The target was an Imm50 family immunity protein from Clostridium tertium. Its binding site spanned several strands and loops, mixing acidic side chains with aromatic rings and threonines.

Target sequence: MKEIKGYKEIEQLFGYFPTFHDDIIEKIEICNDKLFMIIRMETKPKTISSVVRIEFTLENVFEIRLEGNGYLTESIIFEIEIKTYDFYTQIIVDSTTGLSGNIKAEKVKIKVLY

Starting antibody Fv: VH: DVQLQESGPGLVKPSQSLSLTCSVTGYSITGVFILNWIRQFPGNKLEWMGYIVPGDKTYYNPSLKNRVSITRDTSKNQFFLKLNSVTAEDTARYYCTRKHKRKYYWGQGTLVTVSA VL: DIVMTQSQKFMSTSVGDRVSITCKASQNVYYYLAWYQQKPGQSPKLLIYSAYNRHTGVPDRFTGSGSGTDFTLTINNMKSEDLADYFCQQDGRRPLTFGAGTKLELK

Predicted starting complex, target first:
Amino acid sequence: MKEIKGYKEIEQLFGYFPTFHDDIIEKIEICNDKLFMIIRMETKPKTISSVVRIEFTLENVFEIRLEGNGYLTESIIFEIEIKTYDFYTQIIVDSTTGLSGNIKAEKVKIKVLY
Amino acid sequence: DVQLQESGPGLVKPSQSLSLTCSVTGYSITGVFILNWIRQFPGNKLEWMGYIVPGDKTYYNPSLKNRVSITRDTSKNQFFLKLNSVTAEDTARYYCTRKHKRKYYWGQGTLVTVSA
Amino acid sequence: DIVMTQSQKFMSTSVGDRVSITCKASQNVYYYLAWYQQKPGQSPKLLIYSAYNRHTGVPDRFTGSGSGTDFTLTINNMKSEDLADYFCQQDGRRPLTFGAGTKLELK
């Protein structure tokens, strides 16, 4: 199973890996085969009140399937699921409004932005 | 000030359809992200019936077995509940709510009685 | 469906008391848990969102705690206006589900 850099750090901070329910996709940037996704944490427990944003960095992206649902003024997440395979990772975005779909990449890194 | 007001018939006969309107003032429903219908039975039990989101995508409680539909009319700033094939067990106070992120705003509720 | 259980339907209390109302989820709901207050003849009013955060205008004597499956609403220095029904609700998974409620009563 492929290990994701930064996953355990977030799991320790939250006590579990969050689904990002009701958080905002603030930015998606695609540059060649790299994709950056910034999630703005809109509501947080006091134990993680210093966590402002989570950055996903996807490298060697080979599939992007994204569609819009409603207006894109705010992309509100219902949940994000991460599926890890032997040679790639799939990020599944289910949004209440805005961008939904899935992205496949060979490497995924996750970082807290304070 | 966002206000939500439910309206519709207070009495519906069994096997017929219940239709309710939620009128929203103080804010455009095109700028509201999630519009719910929630009902409260005698004895205070609350049940989420479903919601409609921007782009008119809908999600319903499976417990309603496809009897429910939620629609909206942005030109009237209203959204609607239709519940088909009602029985006495559908007697409840029906609320419309607006959710923005994790905050809910509730209407006053309207009592609907299902009786012969 | 995620079942939200409030094991106490009624709680007797006195003005000035510290009151704790519990809510258990049948599955992990993370911190996606809200608490509502409902007084007779009124609609539910949001008290706490995301397990911990007070809604605007809610007195600081109301606090929420817990995560995962076990949640508590605590009222410090109970006041007569706090006599009401209290409901928990999860909204992290569809269908959205509510607890059956806990009614606070005076001794």
């Amino acid at each position: 199973m492929k290990e994701i850099k930064g996953y355990k750090e977030i799991e320790q901070l939250f006590g579990y890996f969050p689904t990002f329910h009701d958080d905002i996709i603030e930015k998606i940037e695609i540059c060649n085969d790299k994709l950056f996704m910034i999630i703005r944490m809109e509501t947080k427990p006091k134990t993680i009140s210093s966590v402002v944003r989570i950055e996903f960095t996807l490298e060697n992206v080979f599939e992007i399937r994204l569609e819009g649902n409603g207006y894109l003024t705010e992309s509100i997440i219902f949940e994000i699921e991460i599926k890890t395979y032997d040679f790639y990772t799939q990020i599944i975005v289910d949004s209440t409004t805005g961008l939904s779909g899935n992205i496949k990449a060979e490497k995924v890194k996750i970082k807290v932005l304070y | 000030d966002v206000q939500l007001q439910e309206s519709g018939p207070g009495l519906v006969k069994p096997s017929q359809s219940l239709s309710l309107t939620c009128s929203v003032t103080g804010y455009s429903i095109t700028g509201v992200f999630i519009l719910n219908w929630i009902r409260q039975f005698p004895g205070n039990k609350l049940e989420w019936m479903g919601y409609i989101v921007p782009g008119d995508k809908t999600y319903y409680n499976p417990s309603l077995k496809n009897r429910v539909s939620i629609t909206r009319d942005t030109s009237k700033n209203q959204f609607f509940l239709k519940l088909n094939s009602v029985t006495a067990e559908d007697t409840a106070r029906y609320y419309c709510t607006r959710k923005h992120k994790r905050k809910y705003y509730w209407g006053q509720g309207t009592l609907v009685t299902v009786s012969a | 469906d995620i079942v939200m259980t409030q094991s106490q339907k009624f709680m007797s209390t006195s003005v000035g008391d510290r009151v704790s109302i519990t809510c258990k989820a049948s599955q992990n709901v993370y911190y996606y848990l809200a608490w509502y207050q409902q007084k007779p003849g009124q609609s539910p009013k949001l008290l706490i969102y995301s397990a911990y955060n007070r809604h605007t205008g809610v007195p600081d004597r109301f606090t929420g705690s817990g995560s995962g499956t076990d949640f508590t609403l605590t009222i410090n220095n109970m006041k007569s206006e706090d006599l009401a029904d209290y409901f928990c609700q999860q909204d992290g998974r569809r269908p959205l589900t509510f607890g059956a409620g806990t009614k606070l009563e005076l001794k």

Every structure and outcome here came from computer prediction, not from an experiment. H: and L: mark the binder's heavy and light chains, target residues have no prefix, and numbering runs sequentially along each chain. Each trial mutated the best design so far, called the working design.

Trial 1 made H:F33→S + H:P54→Y. The phenylalanine had no lasting contact, while the proline rested on T97. Predicted binding got worse. No reliable pose emerged to show which mutation was responsible.

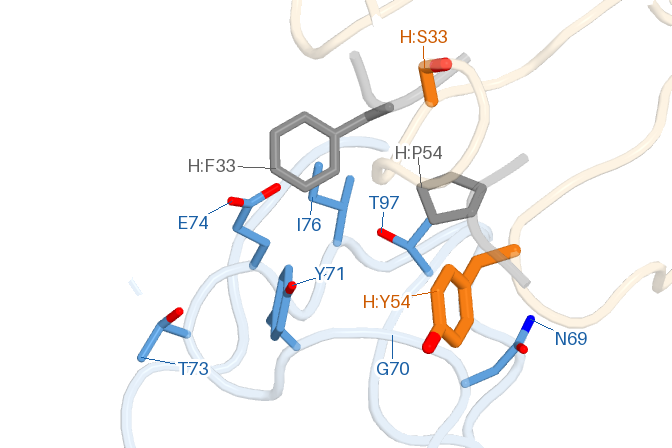
H:F33→S + H:P54→Y near Y71, I76 and T97, with old side chains gray, new ones orange and target residues blue. The close-ups each come from a single predicted structure, whose polar contacts are dashed; the text counts only contacts that most of the models share.

Trial 2, H:Y51→K + H:K99→R, replaced a tyrosine grazing F78 and a lysine salt-bridged to D22. This variant's computed binding was far weaker. Its placement was uncertain, and the two mutations' effects could not be separated.

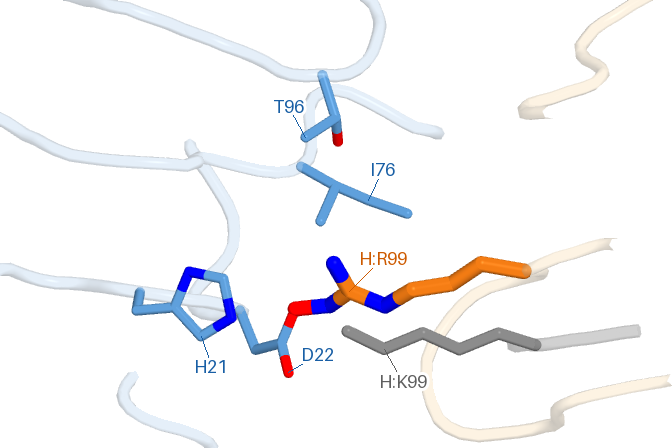
H:K99→R near H21 and D22.

Trial 3, L:N28→Q, lengthened a CDR-L1 side chain that brushed Y16. In silico it looked like an upgrade, and it became the working design. The glutamine had no steady partner, so contacts did not explain the gain.

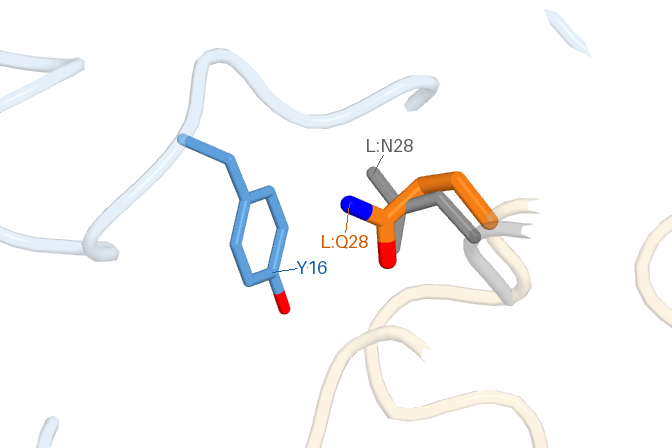
L:N28→Q near Y16.

Trial 4, L:Y32→R, replaced a tyrosine that lay against H21 and hydrogen-bonded to T19 and the F20 and H21 backbone. Modeling suggested a large loss of affinity, with no dependable pose. A flexible, charged arginine probably could not reproduce the ring's fit.

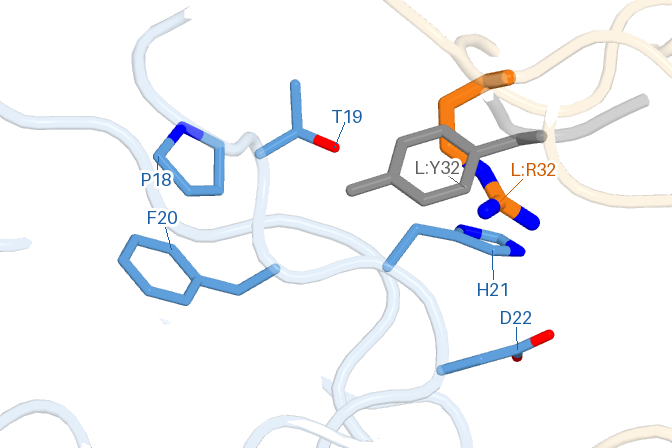
L:Y32→R beside T19, F20 and H21.

Trial 5 combined H:I34→L + L:N53→E. The isoleucine touched T96, and the asparagine hydrogen-bonded to the K44 backbone. Predicted binding fell. Leucine still reached T96, but glutamate held no contact, and L:Y31 and L:Y52 came off P45. Glutamate's inability to donate a hydrogen bond may have mattered, though it was never tested alone.

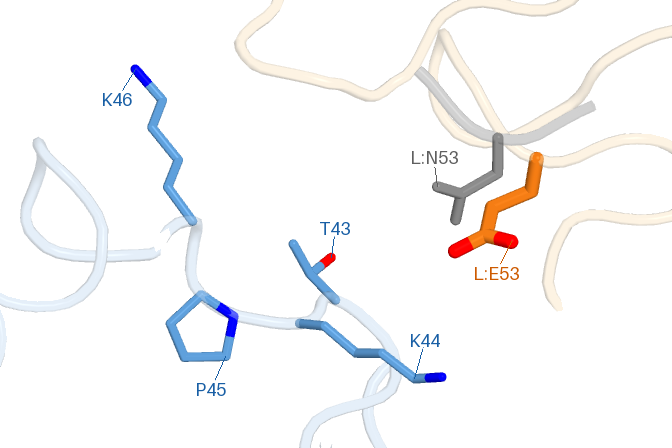
L:N53→E near K44 and P45.

Trial 6 paired L:Y30→W + L:D91→S. The tyrosine covered Y16 and T19, while the aspartate bonded to H21 through its backbone and sat near the similarly charged D22. Computed binding was weaker than the working design's. Tryptophan kept both partners and serine added a bond to H21, but the salt bridges from H:K101 to E42 and L:R93 to E79 disappeared, perhaps outweighing any relief from repulsion.

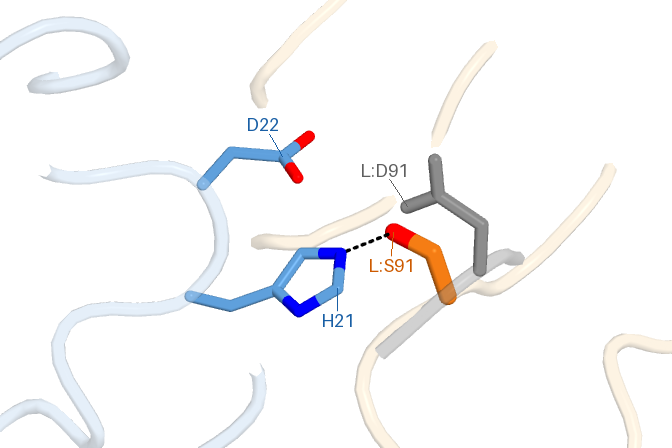
L:D91→S beside H21 and D22.

Trial 7, L:S50→M, removed a hydroxyl bonded to the T43 backbone. In silico this was a downgrade. Methionine leaned on T43 and L:Y52 reached K46, but the added packing apparently did not repay the lost hydrogen bond.

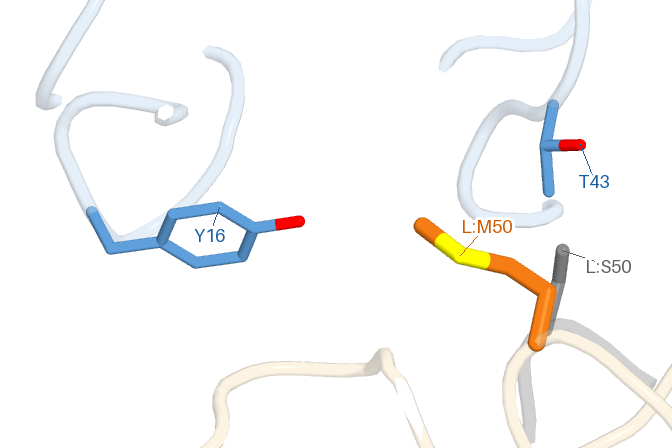
L:S50→M near Y16 and T43.

Trial 8 made H:R102→G + L:Y32→N. The CDR-H3 arginine salt-bridged D22 and bonded to the H21 and T43 backbone, while the tyrosine held T19 through H21. Modeled affinity dropped sharply, and no pose was convincing. Removing two neighbors of H21 may have left that loop unsupported.

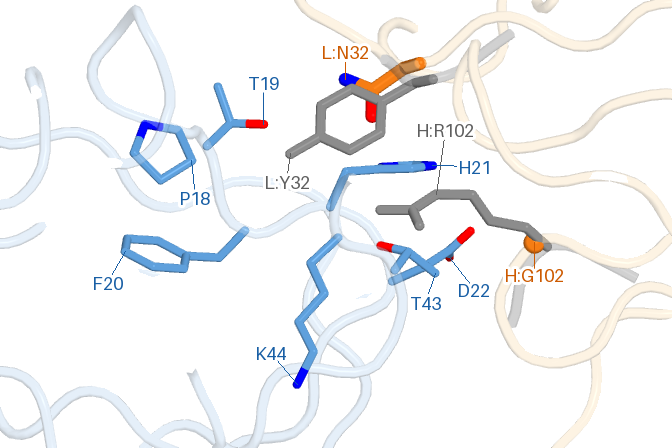
H:R102→G + L:Y32→N around H21, D22 and T43.

Trial 9 applied L:Y32→N alone to that same loop-gripping tyrosine. Predicted binding got worse, though less than with the pair. Asparagine still touched H21 but made none of the hydrogen bonds, probably for lack of reach.

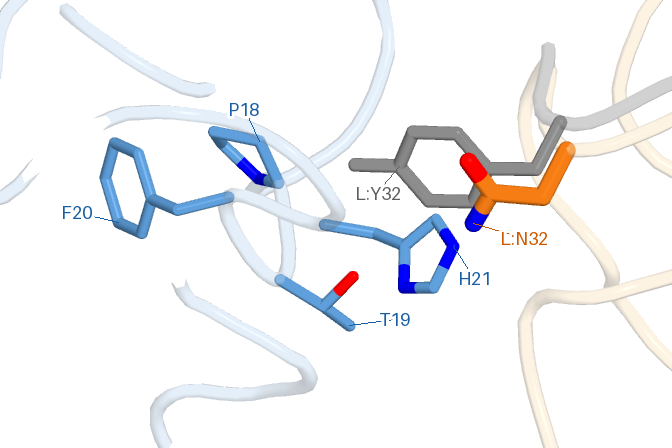
L:Y32→N beside T19, F20 and H21.

Trial 10 took the other half, H:R102→G, deleting the side chain that met H21, D22 and T43. Computed binding was about on par with the working design, which stayed unchanged. Glycine's backbone bonded to D22 and H:K99 picked up H21, plausibly compensating. The arginine thus seemed dispensable as long as L:Y32 remained.

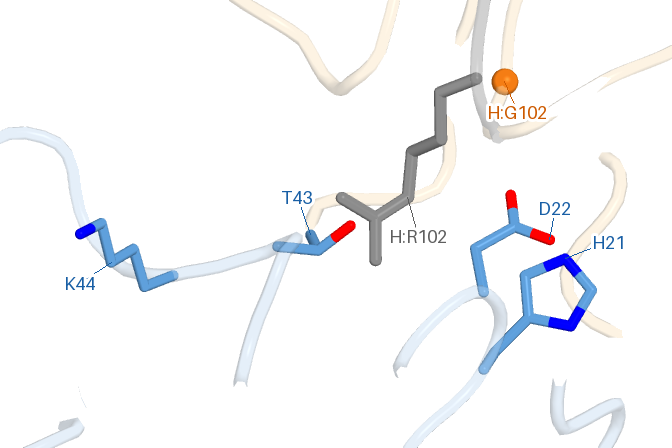
H:R102→G near H21, D22 and T43.

Trial 11 made H:G31→D + L:Y31→L. The glycine had no regular partner, and the tyrosine lay against Y16, K44 and P45. Modeling suggested a gain in affinity, and both mutations were kept. Leucine settled along T43, K44 and P45, L:Y52 gained bonds to the K44 and K46 backbone, and the aspartate made no steady contact. A closer fit to this loop was a plausible cause, though neither mutation was isolated.

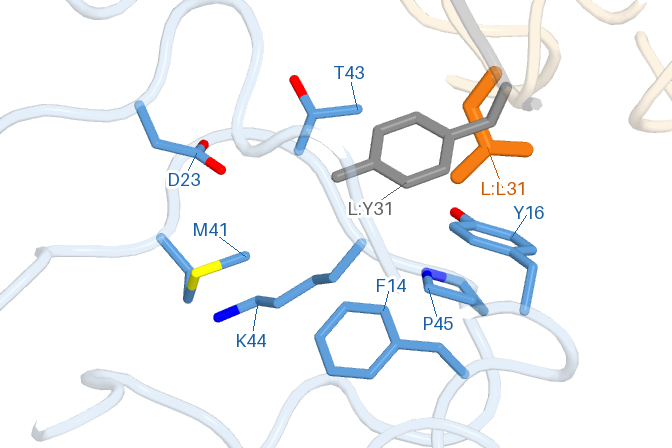
L:Y31→L among Y16, T43, K44 and P45.

Trial 12, L:R94→V, shortened a CDR-L3 arginine resting on F78. Predicted binding got much worse, leaving no trustworthy pose. Arginine can lay its long chain and flat, charged tip against an aromatic ring, which valine presumably could not match.

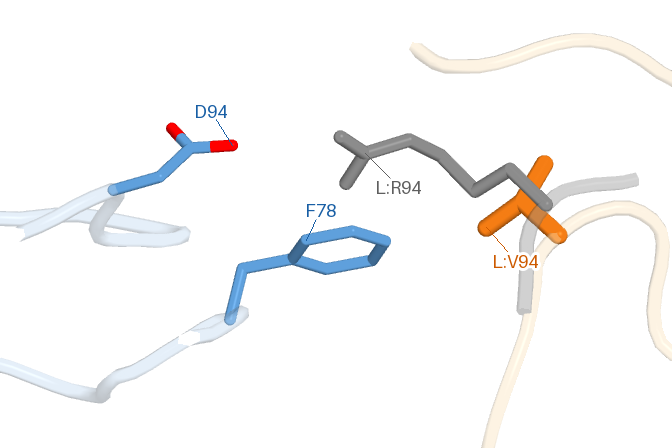
L:R94→V near the target's F78 and D94.

Trial 13 tested H:P54→L + L:Q28→N. The proline touched T97 and bonded to it through its backbone, while the glutamine had no stable contact. This variant's computed binding was weaker. Leucine left T97 for G70 and Y71, and asparagine found no partner. Either losing T97 or undoing trial 3 could have been the cause.

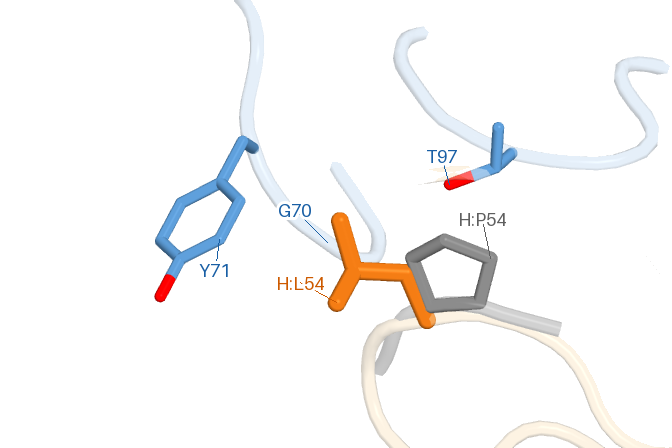
H:P54→L near G70, Y71 and T97.

Trial 14, H:P54→L + L:G92→L, changed the same proline on T97 and a glycine that skimmed H21 and F78. In silico it looked like a major downgrade. H:L54 met Y71 and kept the backbone bond to T97, while L:L92 pressed on H21. L:L31 lost T43 and K44, suggesting a disturbed fit at that loop.

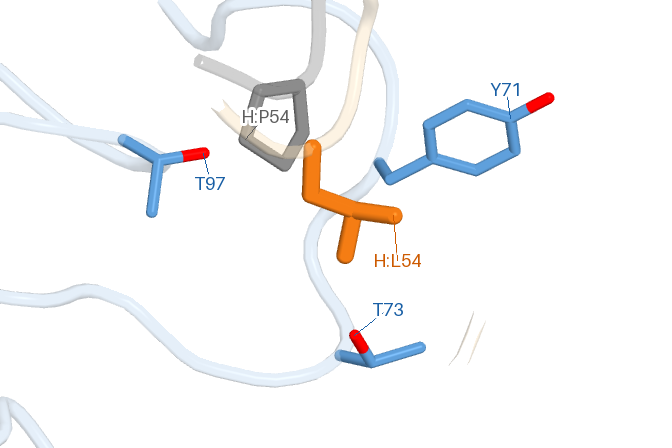
H:P54→L near Y71, T73 and T97.

Trial 15 isolated L:G92→L, at the glycine just within reach of H21 and F78. Modeled affinity declined, but less than in trial 14, implying that the proline mutation had added to that loss. Leucine again met H21 while L:L31 slipped off T43 and K44, apparently a poor trade.

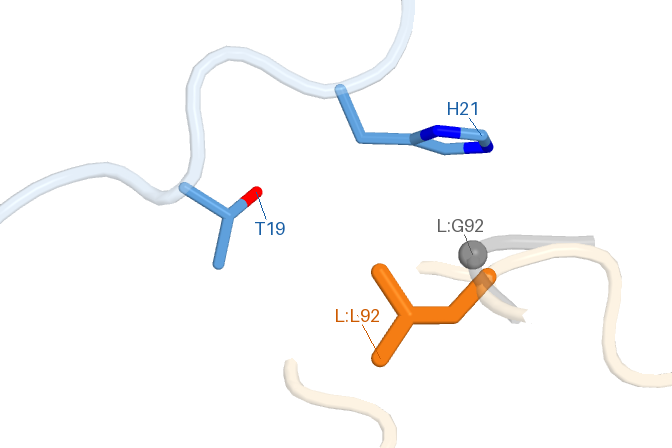
L:G92→L beside T19 and H21.

Trial 16, L:D91→Y, replaced the aspartate bonded to H21 and close to D22. Predicted binding worsened. Tyrosine kept the backbone bond and rested on H21, but H:R102 moved from D22 to E42 and H:P54 lost its bond to T97. As with serine, shifts elsewhere may have outweighed the local gain.

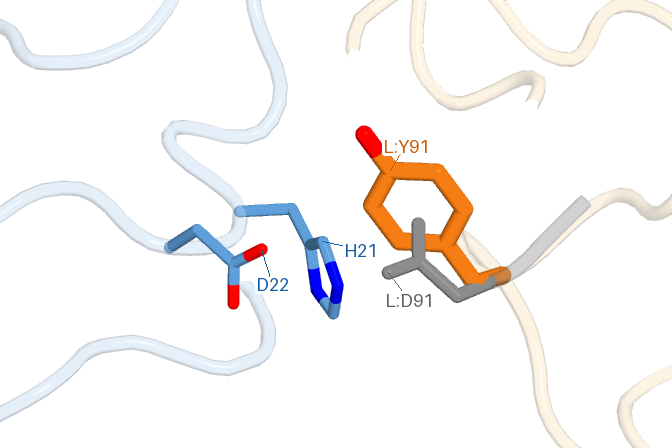
L:D91→Y beside H21 and D22.

Trial 17 combined H:K101→R + L:G92→Y. The lysine by then had no steady contact, and the glycine only grazed H21 and F78. Computed binding was stronger, so both mutations joined the working design. Arginine lay against E42 and salt-bridged E74, despite the nearby positive R40. Tyrosine covered T19 and H21 and bonded to H21 through its backbone, without the losses at L:L31 seen with leucine. Either mutation, or both, could have helped.

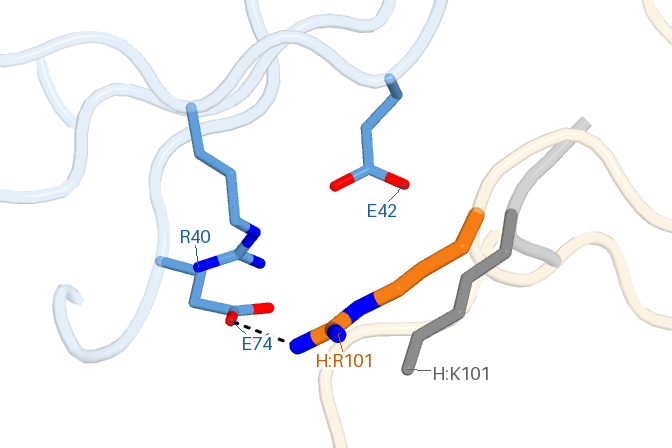
H:K101→R among R40, E42 and E74.

Trial 18, H:Y59→T, replaced a CDR-H2 tyrosine bonded to the T96 backbone. Modeling suggested that the binder lost affinity. Threonine made no lasting contact, probably being too short, and a new bond from H:K57 to the S95 backbone did not appear to compensate.

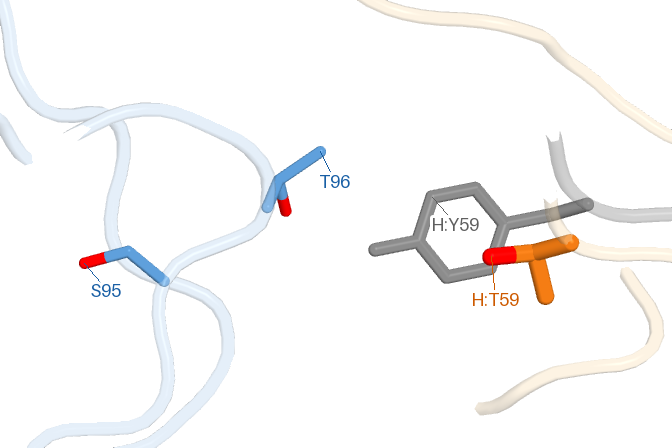
H:Y59→T near S95 and T96.

The best design came from trial 17 and carried H:G31→D + H:K101→R + L:N28→Q + L:Y31→L + L:G92→Y. Its predicted binding was far better than the starting design's, with a confidently modeled interface.

Final sequence: VH: DVQLQESGPGLVKPSQSLSLTCSVTGYSITDVFILNWIRQFPGNKLEWMGYIVPGDKTYYNPSLKNRVSITRDTSKNQFFLKLNSVTAEDTARYYCTRKHRRKYYWGQGTLVTVSA VL: DIVMTQSQKFMSTSVGDRVSITCKASQQVYLYLAWYQQKPGQSPKLLIYSAYNRHTGVPDRFTGSGSGTDFTLTINNMKSEDLADYFCQQDYRRPLTFGAGTKLELK

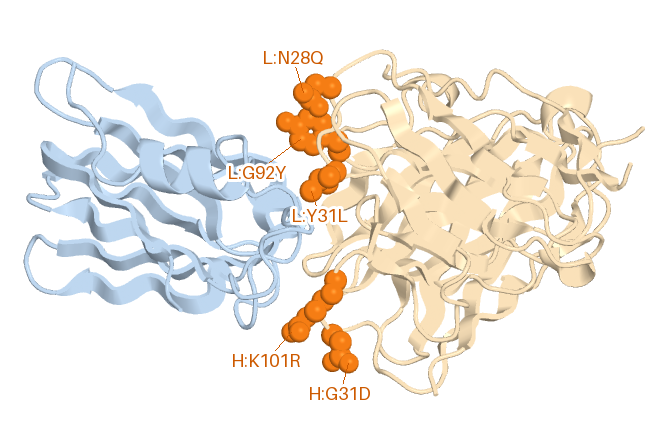
The final complex, with the target pale blue, the binder pale orange and the mutated side chains as orange spheres.

The predictions favored aromatic cover for the target's T19 to H21 loop, most clearly tyrosine at L:32, which supplied both packing and hydrogen bonds. They also favored arginine at L:94 against F78, and hydroxyls that reached the target's backbone, from a small serine at L:50 and a long tyrosine at H:59. Proline suited H:54 beside T97, and glutamine was preferred at L:28 for no visible reason. With evidence only from paired mutations, they supported leucine at L:31 along T43 to P45, tyrosine at L:92, lysine at H:99 facing D22, and arginine at H:101 facing E74.

The changes to avoid, by these predictions, were shortening L:Y32, L:R94 or H:Y59, putting arginine at L:32 or leucine at L:92, and stripping H:R102 and L:Y32 together. Even replacing L:D91, despite its awkward charge beside D22, did not pay in either trial. New contacts were favored mainly when the surrounding grip on the target's loops survived.